# Tuning a nanobody against a Roizmanbacteria repressor

The target, a transcriptional repressor from Candidatus Roizmanbacteria (possibly just one domain): MTKIGYRFTRPRRLIFEVLEQHIKPVSTQDIFQFLKKRNKYIDLTSIYRTLDLMKKATIVNEIEFGDGKKRYELVKGKNHHHHLVCKNCGDVEDIEIREEKLMKALKIETDFKIEKHTLEFFGLCDKCK

The starting binder, a nanobody: QVQLQESGGGLVQAGGSLRLSCAASERISSFPVMGWFRQGPGKEREFAAAIVLFPGITYYADSVKGRFTISRDNDKNTVYLQMNSLKPDDTAVYYCAAARKYVRGEYPKPGNYDYWGQGTQVTVSS

The predicted pose of the binder on its target:
Amino acid sequence: MTKIGYRFTRPRRLIFEVLEQHIKPVSTQDIFQFLKKRNKYIDLTSIYRTLDLMKKATIVNEIEFGDGKKRYELVKGKNHHHHLVCKNCGDVEDIEIREEKLMKALKIETDFKIEKHTLEFFGLCDKCK
Amino acid sequence: QVQLQESGGGLVQAGGSLRLSCAASERISSFPVMGWFRQGPGKEREFAAAIVLFPGITYYADSVKGRFTISRDNDKNTVYLQMNSLKPDDTAVYYCAAARKYVRGEYPKPGNYDYWGQGTQVTVSS
């Protein structure tokens, strides 16, 4: 009768647990390799479908850094999410920005109802600089 | 506004069982996280259990783990707390809570829940 629990809970639980164990955003290939190393095979199509469902359920953020790869993380904090991306090694770090101070400094004048923003900073990490 | 209504509280002898229910005024699928908190006499409100409704992952406070089970029934639009092997220390007002957003690691914090029920009293006598 009910479909909310989804009869395929094992793949969803495993993927959720991978995301919970990784603080930094991960790709579908990263998820695949992590599970494969633990002998817990879930094919890439099922991983994509599961991540799409989690994105629609607002549990997972999908992140694109312009390198053609989509990455995923569990939603962190109730504020906007911002990242530092190393152009050389691809390492990704979360940063916290004081949103009140940022918005005051930007002085955006608009009739729009702004609901969301993202800031991504690209450069070189300590190891690559 | 969203309303949460708890039921199933009462008086029970130690070792007994109770099942609490939390009915929501809108579909529970609109809440990524729902949970149960409790407040004993002279104590602060503390986390008991939570469920991430998709994909159905559950979390428990150490004090109730193995004895309490959180579950849901989407057809009845209800989240449950099955409480087994009850102890006098479980005596508390039990509150249902719901959040509009899932936030990693925040499920045990009362401040991350947007809506609360009125509470139902559970009293465990020895």

The target site spans helical residues including Arg12, Phe16, Glu20, Met54 and Ala57, loop residues such as Ile59, and Leu74 on a strand. Numbering runs sequentially along each chain, without an antibody scheme.

Nothing here is measured in a lab: all structures and outcomes come from computer prediction. Each round mutates the template, the best design so far, and is compared with it.

## 1. What does Pro55→Phe do?

This mutation puts an aromatic ring in the nanobody's CDR2 loop. The starting design has no reliable placement on the target, so Pro55's contacts are unknown.

Result: a predicted loss. The placement stays uncertain, and the template is unchanged.

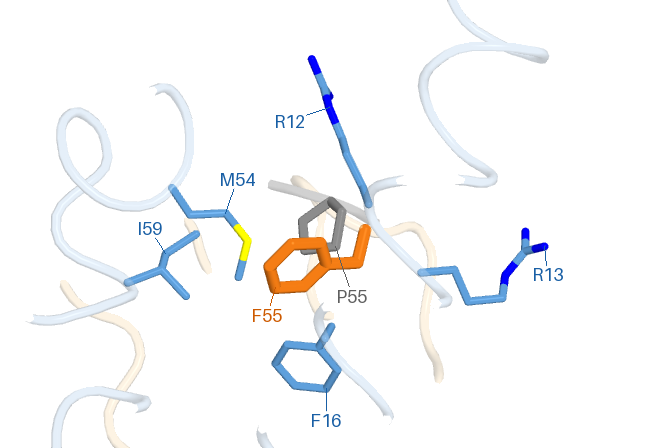
Pro55→Phe with target Arg12 and Phe16; close-ups show old side chains in gray, new ones in orange and target residues in blue. Dashes in these pictures mark polar contacts in a single prediction; the text counts only contacts that most of the models share.

## 2. How does Pro55→Arg/Gly111→Ser fare?

CDR2 gains a positive charge, and a flexible CDR3 glycine becomes a small polar residue. Neither original has known partners.

Result: the pair comes out behind in the prediction. Neither mutation can be blamed individually, and both are dropped.

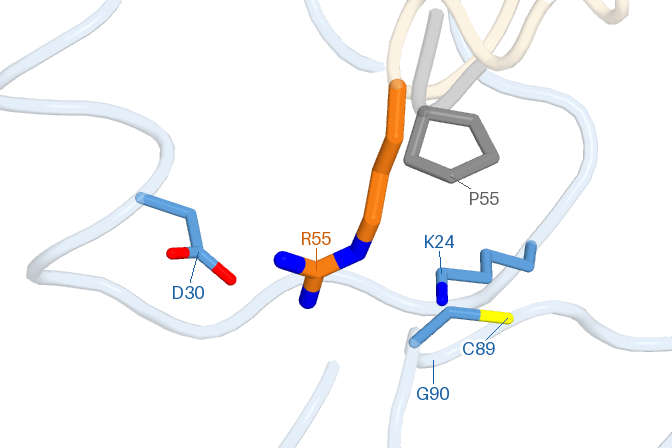
Pro55→Arg with target Lys24 and Asp30, the old binder overlaid on the new pose.

## 3. What about Val52→Phe/Phe54→Ile?

These mutations shift an aromatic ring two places along CDR2, whose contacts are unresolved.

Result: the combination is predicted to impair binding. No dependable complex emerges to explain why, and the template stays.

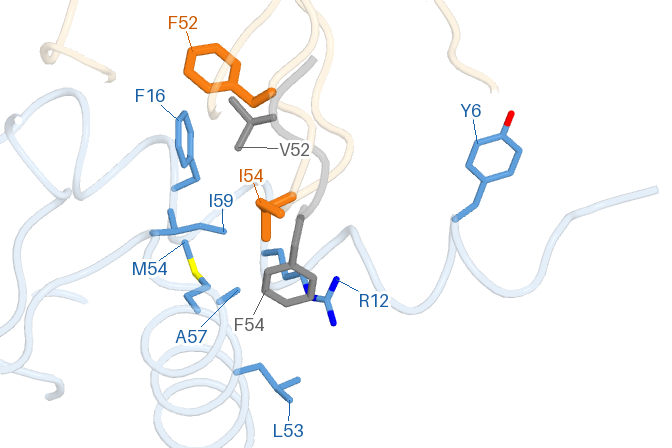
Val52→Phe/Phe54→Ile with target Phe16, Leu53 and Ile59.

## 4. Does Arg104→Ser matter?

A long, charged CDR3 side chain with no established contacts becomes short and neutral.

Result: essentially a tie in the prediction, so Arg104 remains. With neither design convincingly docked, this says little about its role.

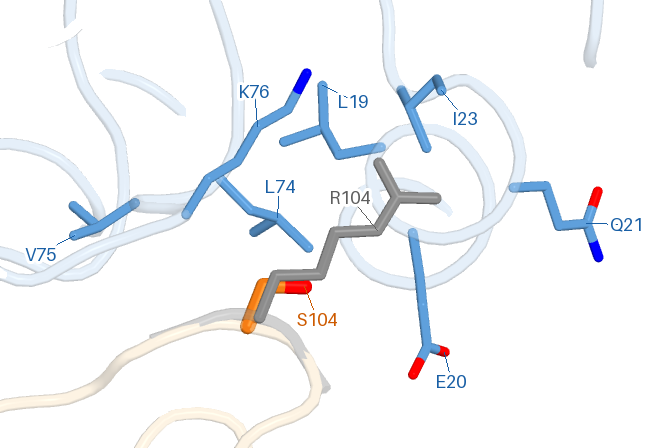
Arg104→Ser with target Leu19, Glu20 and Leu74.

## 5. What follows from Phe54→Tyr/Pro55→Tyr?

Two adjacent CDR2 residues, both without known partners, become hydroxyl-bearing aromatics.

Result: the prediction puts the pair behind the template, which is kept. The binding mode remains unclear.

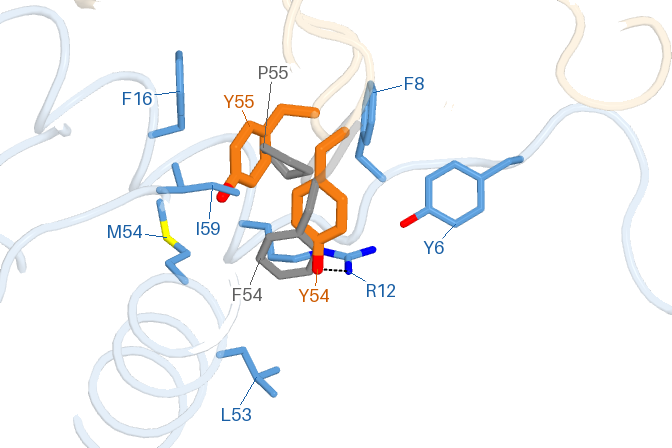
Phe54→Tyr/Pro55→Tyr with target Tyr6, Arg12 and Phe16.

## 6. How does Pro32→Asp/Tyr102→Phe compare?

CDR1 acquires a negative charge while CDR3 loses a hydroxyl. What the old residues touch is uncertain.

Result: a predicted loss, with no trustworthy contacts to interpret. Neither mutation is retained.

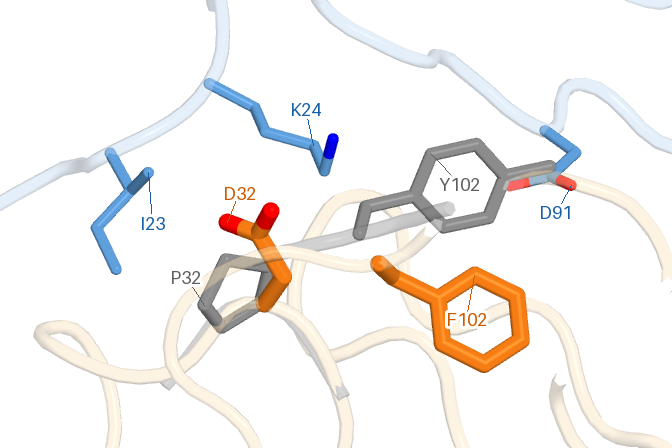
Pro32→Asp/Tyr102→Phe with target Ile23 and Lys24, the old binder overlaid on the new pose.

## 7. What happens with Lys101→Leu?

A hydrophobic side chain replaces a CDR3 lysine whose partners are unknown.

Result: leucine is predicted to impair binding, for reasons the uncertain structure cannot reveal. Lys101 stays.

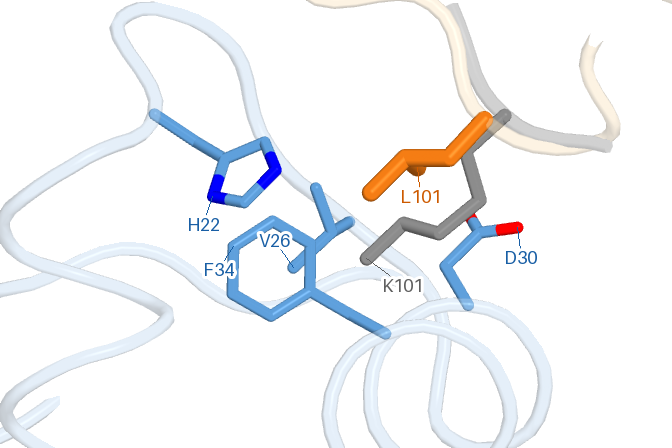
Lys101→Leu with target His22, Val26 and Phe34, the old binder overlaid on the new pose.

## 8. What is the effect of Pro32→Met?

The rigid CDR1 proline, with no assigned contacts, gives way to a flexible, nonpolar chain.

Result: methionine comes out behind in the prediction and is discarded. The nanobody still lacks a clear position.

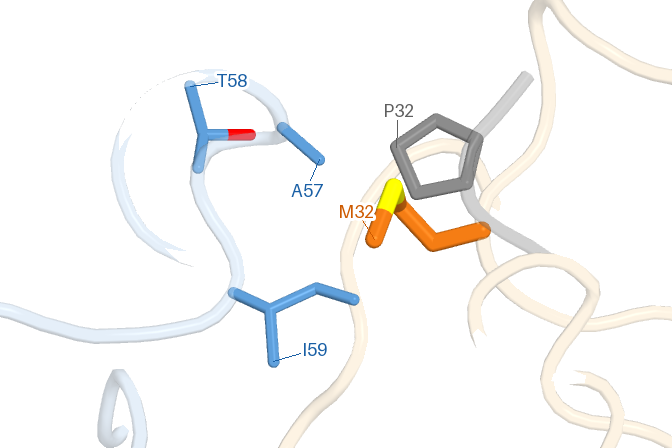
Pro32→Met with target Ala57, Thr58 and Ile59.

## 9. Where does Arg104→Val lead?

The CDR3 arginine, its contacts unresolved, becomes compact and hydrophobic.

Result: a predicted loss, so the template holds. Nothing dependable in the structure explains why valine differs from serine.

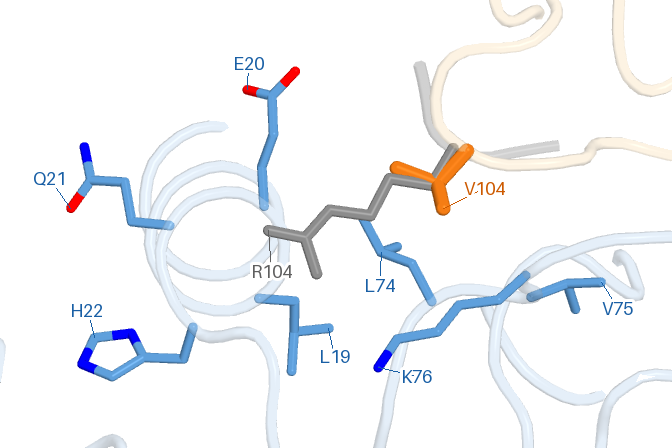
Arg104→Val with target Leu19, Glu20 and Leu74.

## 10. How does Pro55→Val fare?

Valine replaces the CDR2 proline, which has no known partners, removing its backbone-restraining ring.

Result: a large predicted gain, and a new template. The nanobody now has a credible placement, with Val55 against target Arg12 and Phe16. A small branched side chain may fit here while letting the loop adjust. Losing proline is apparently not enough, since the bulkier phenylalanine brings a predicted loss in round 1.

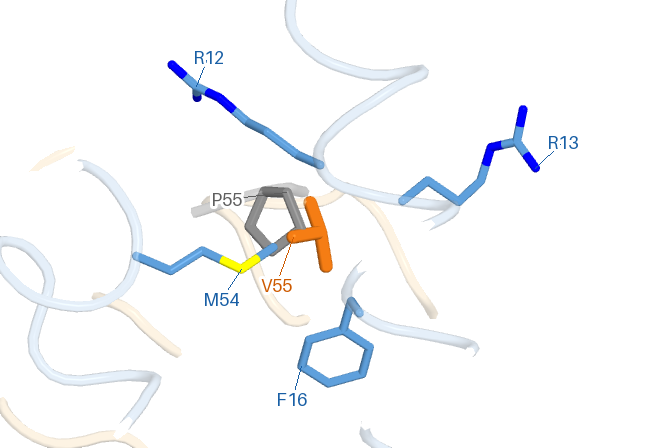
Pro55→Val with target Arg12, Arg13 and Phe16.

## 11. What does Tyr102→Trp change?

Tyr102 in CDR3 rests against a hydrophobic patch formed by target Phe16, Ile59 and Leu74. Tryptophan has a larger, two-ring side chain.

Result: the mutation is predicted to impair binding and is dropped. Trp102 still touches target Phe16 and Ile59 but loses Leu74, suggesting that its shape matches the patch less well.

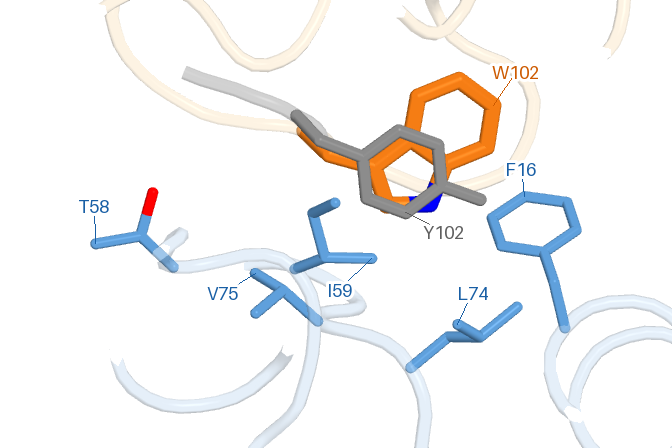
Tyr102→Trp with target Phe16, Ile59 and Leu74.

## 12. What about Tyr59→Ile?

The nanobody's Tyr59, in CDR2, lies against target Glu20 and hydrogen-bonds to it. Isoleucine is shorter and entirely nonpolar.

Result: a predicted loss, so tyrosine stays. The isoleucine makes no consistent target contact, and the nanobody's Phe54 also loses touch with target Ala57. Tyrosine's reach and hydroxyl probably help anchor CDR2.

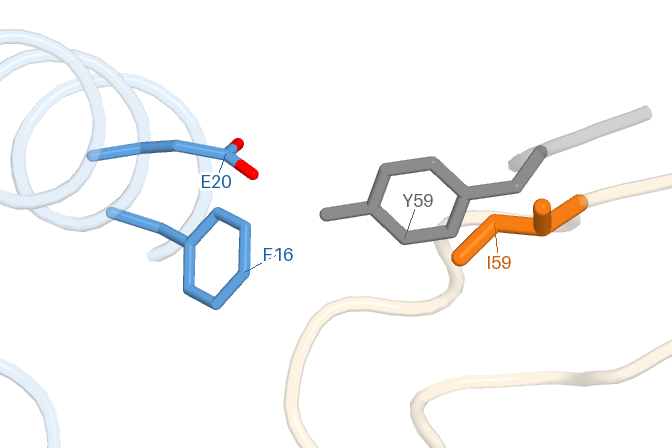
Tyr59→Ile with target Phe16 and Glu20.

## 13. How does Val55→Ile/Tyr102→Arg compare?

Val55, touching target Arg12 and Phe16, grows by one carbon. Tyr102, touching target Phe16, Ile59 and Leu74, becomes positively charged.

Result: the pair falls far behind in the prediction and is rejected. The nanobody no longer docks reliably. A charge on the hydrophobic patch is a plausible cause, but crowding by Ile55 cannot be excluded.

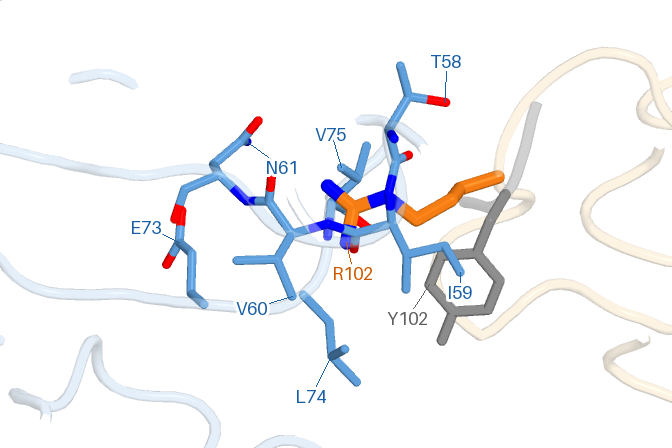
Tyr102→Arg with target Ile59 and Leu74, the variant overlaid on the template's pose.

## 14. What happens with Tyr102→Leu?

The ring against target Phe16, Ile59 and Leu74 gives way to a smaller, branched hydrophobic group.

Result: a large predicted loss, and Tyr102 stays. The placement again becomes uncertain. Together with the tryptophan result, this suggests the patch needs a flat ring of about tyrosine's size, beyond mere hydrophobicity.

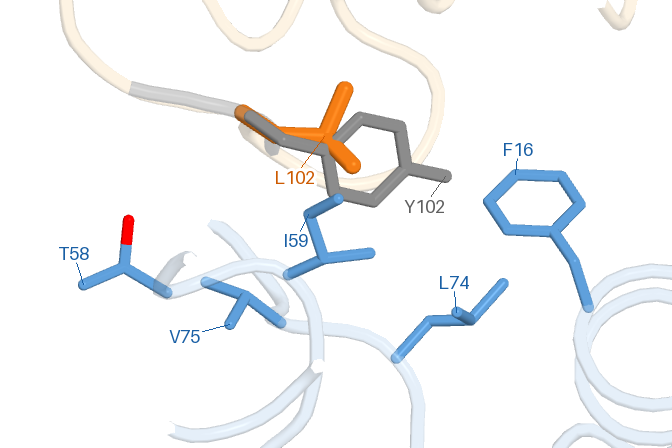
Tyr102→Leu with target Phe16, Ile59 and Leu74, the variant overlaid on the template's pose.

## 15. What does Pro32→His do?

Pro32 in CDR1 only grazes target Ala57. Histidine brings a ring that can donate or accept hydrogen bonds.

Result: the mutation is predicted to improve binding and joins the template. His32 hydrogen-bonds to the backbone of target Ala57, and the nanobody's Gly56 gains a backbone hydrogen bond to target Arg13. The polar ring probably supplies an anchor that methionine could not, though methionine was tried on an earlier template.

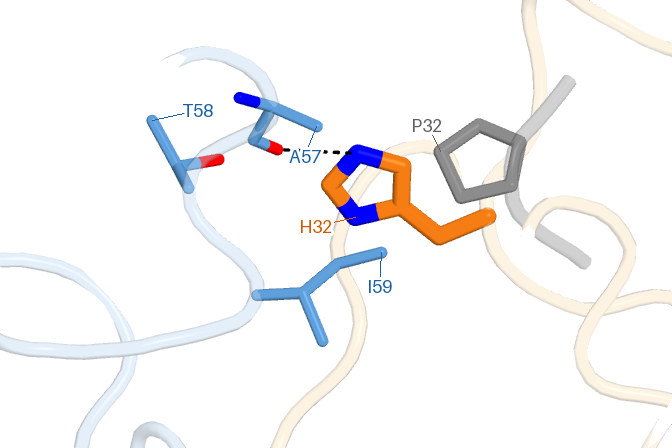
Pro32→His with target Ala57, Thr58 and Ile59.

## 16. Where does Phe54→Met/Ile57→Tyr lead?

The nanobody's Phe54 nestles among target Arg12, Leu53, Met54, Ala57 and Ile59, and makes a backbone hydrogen bond to Arg12. Its Ile57 touches target Arg13, Phe16 and Glu17.

Result: the pair comes out ahead in the prediction and becomes the template. The new methionine keeps the hydrogen bond and all four hydrophobic partners, but stops packing against target Arg12. Tyr57 retains target Phe16 and Glu17 while exchanging Arg13 for Glu20. A flexible chain may suit the hydrophobic cluster, and a broad ring the helix face, but their contributions cannot be separated.

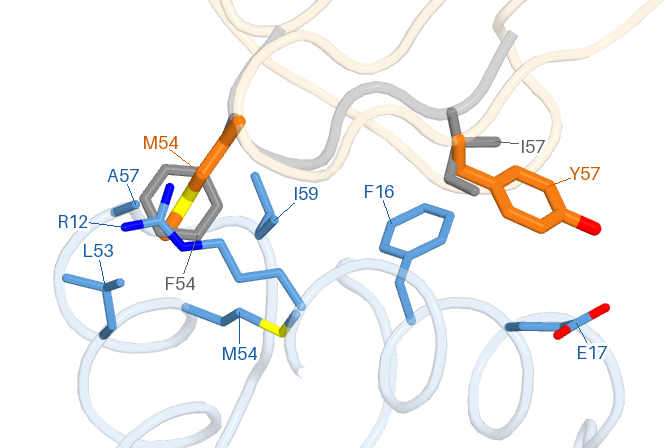
Phe54→Met/Ile57→Tyr with target Arg12, Phe16, Glu17, Leu53 and Met54.

## 17. What is the effect of Tyr57→Trp?

The nanobody's Tyr57 lies across target Phe16, Glu17 and Glu20. Tryptophan adds bulk and lacks the hydroxyl.

Result: binding is predicted to suffer greatly, so tyrosine is kept. No convincing complex remains. The larger ring may not fit against this helix, though there are no contacts to confirm that.

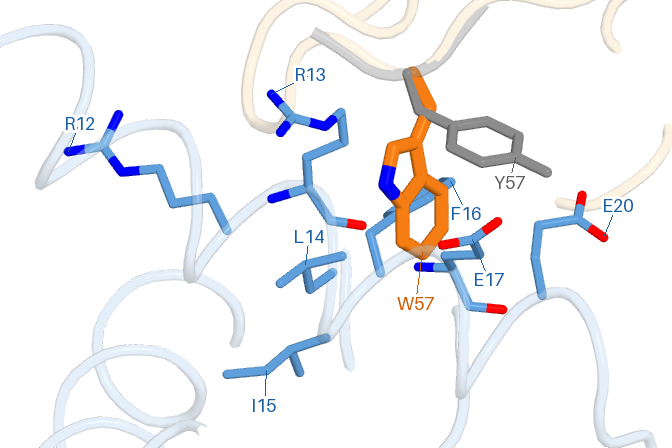
Tyr57→Trp with target Phe16, Glu17 and Glu20, the variant overlaid on the template's pose.

## What this target wants

The best design comes from round 16 and carries Pro32→His/Phe54→Met/Pro55→Val/Ile57→Tyr. It is far ahead of the start in the prediction, with moderate confidence in its modelled interface.

Its sequence: QVQLQESGGGLVQAGGSLRLSCAASERISSFHVMGWFRQGPGKEREFAAAIVLMVGYTYYADSVKGRFTISRDNDKNTVYLQMNSLKPDDTAVYYCAAARKYVRGEYPKPGNYDYWGQGTQVTVSS

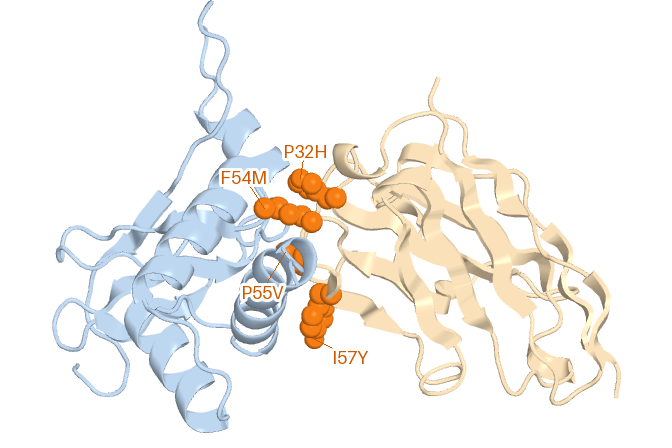
The final complex, with the target pale blue, the binder pale orange and the mutated side chains as orange spheres.

The predictions favor a close hydrophobic fit around target Phe16, which meets the nanobody's Val52, Val55, Tyr57 and Tyr102. Binder position 55 does best with compact valine, and 102 with a tyrosine that also reaches target Ile59 and Leu74. Methionine at binder position 54, against the cluster around target Leu53, is favored together with tyrosine at 57.

Polar anchors complete the modelled interface. The nanobody's His32 bonds to the backbone of target Ala57, and its Tyr59 to target Glu20. Its Arg104 bonds to the backbone of target Leu19, Glu20 and His22 and pairs backbone to backbone with Val75, although it was only mutated before a clear placement emerged.

On the binder, the predictions argue against proline or phenylalanine at 55, tryptophan at 57 or 102, and replacing Tyr59 with isoleucine or Tyr102 with leucine. Matching shape and keeping hydrogen bonds appear to count for more than adding hydrophobic bulk.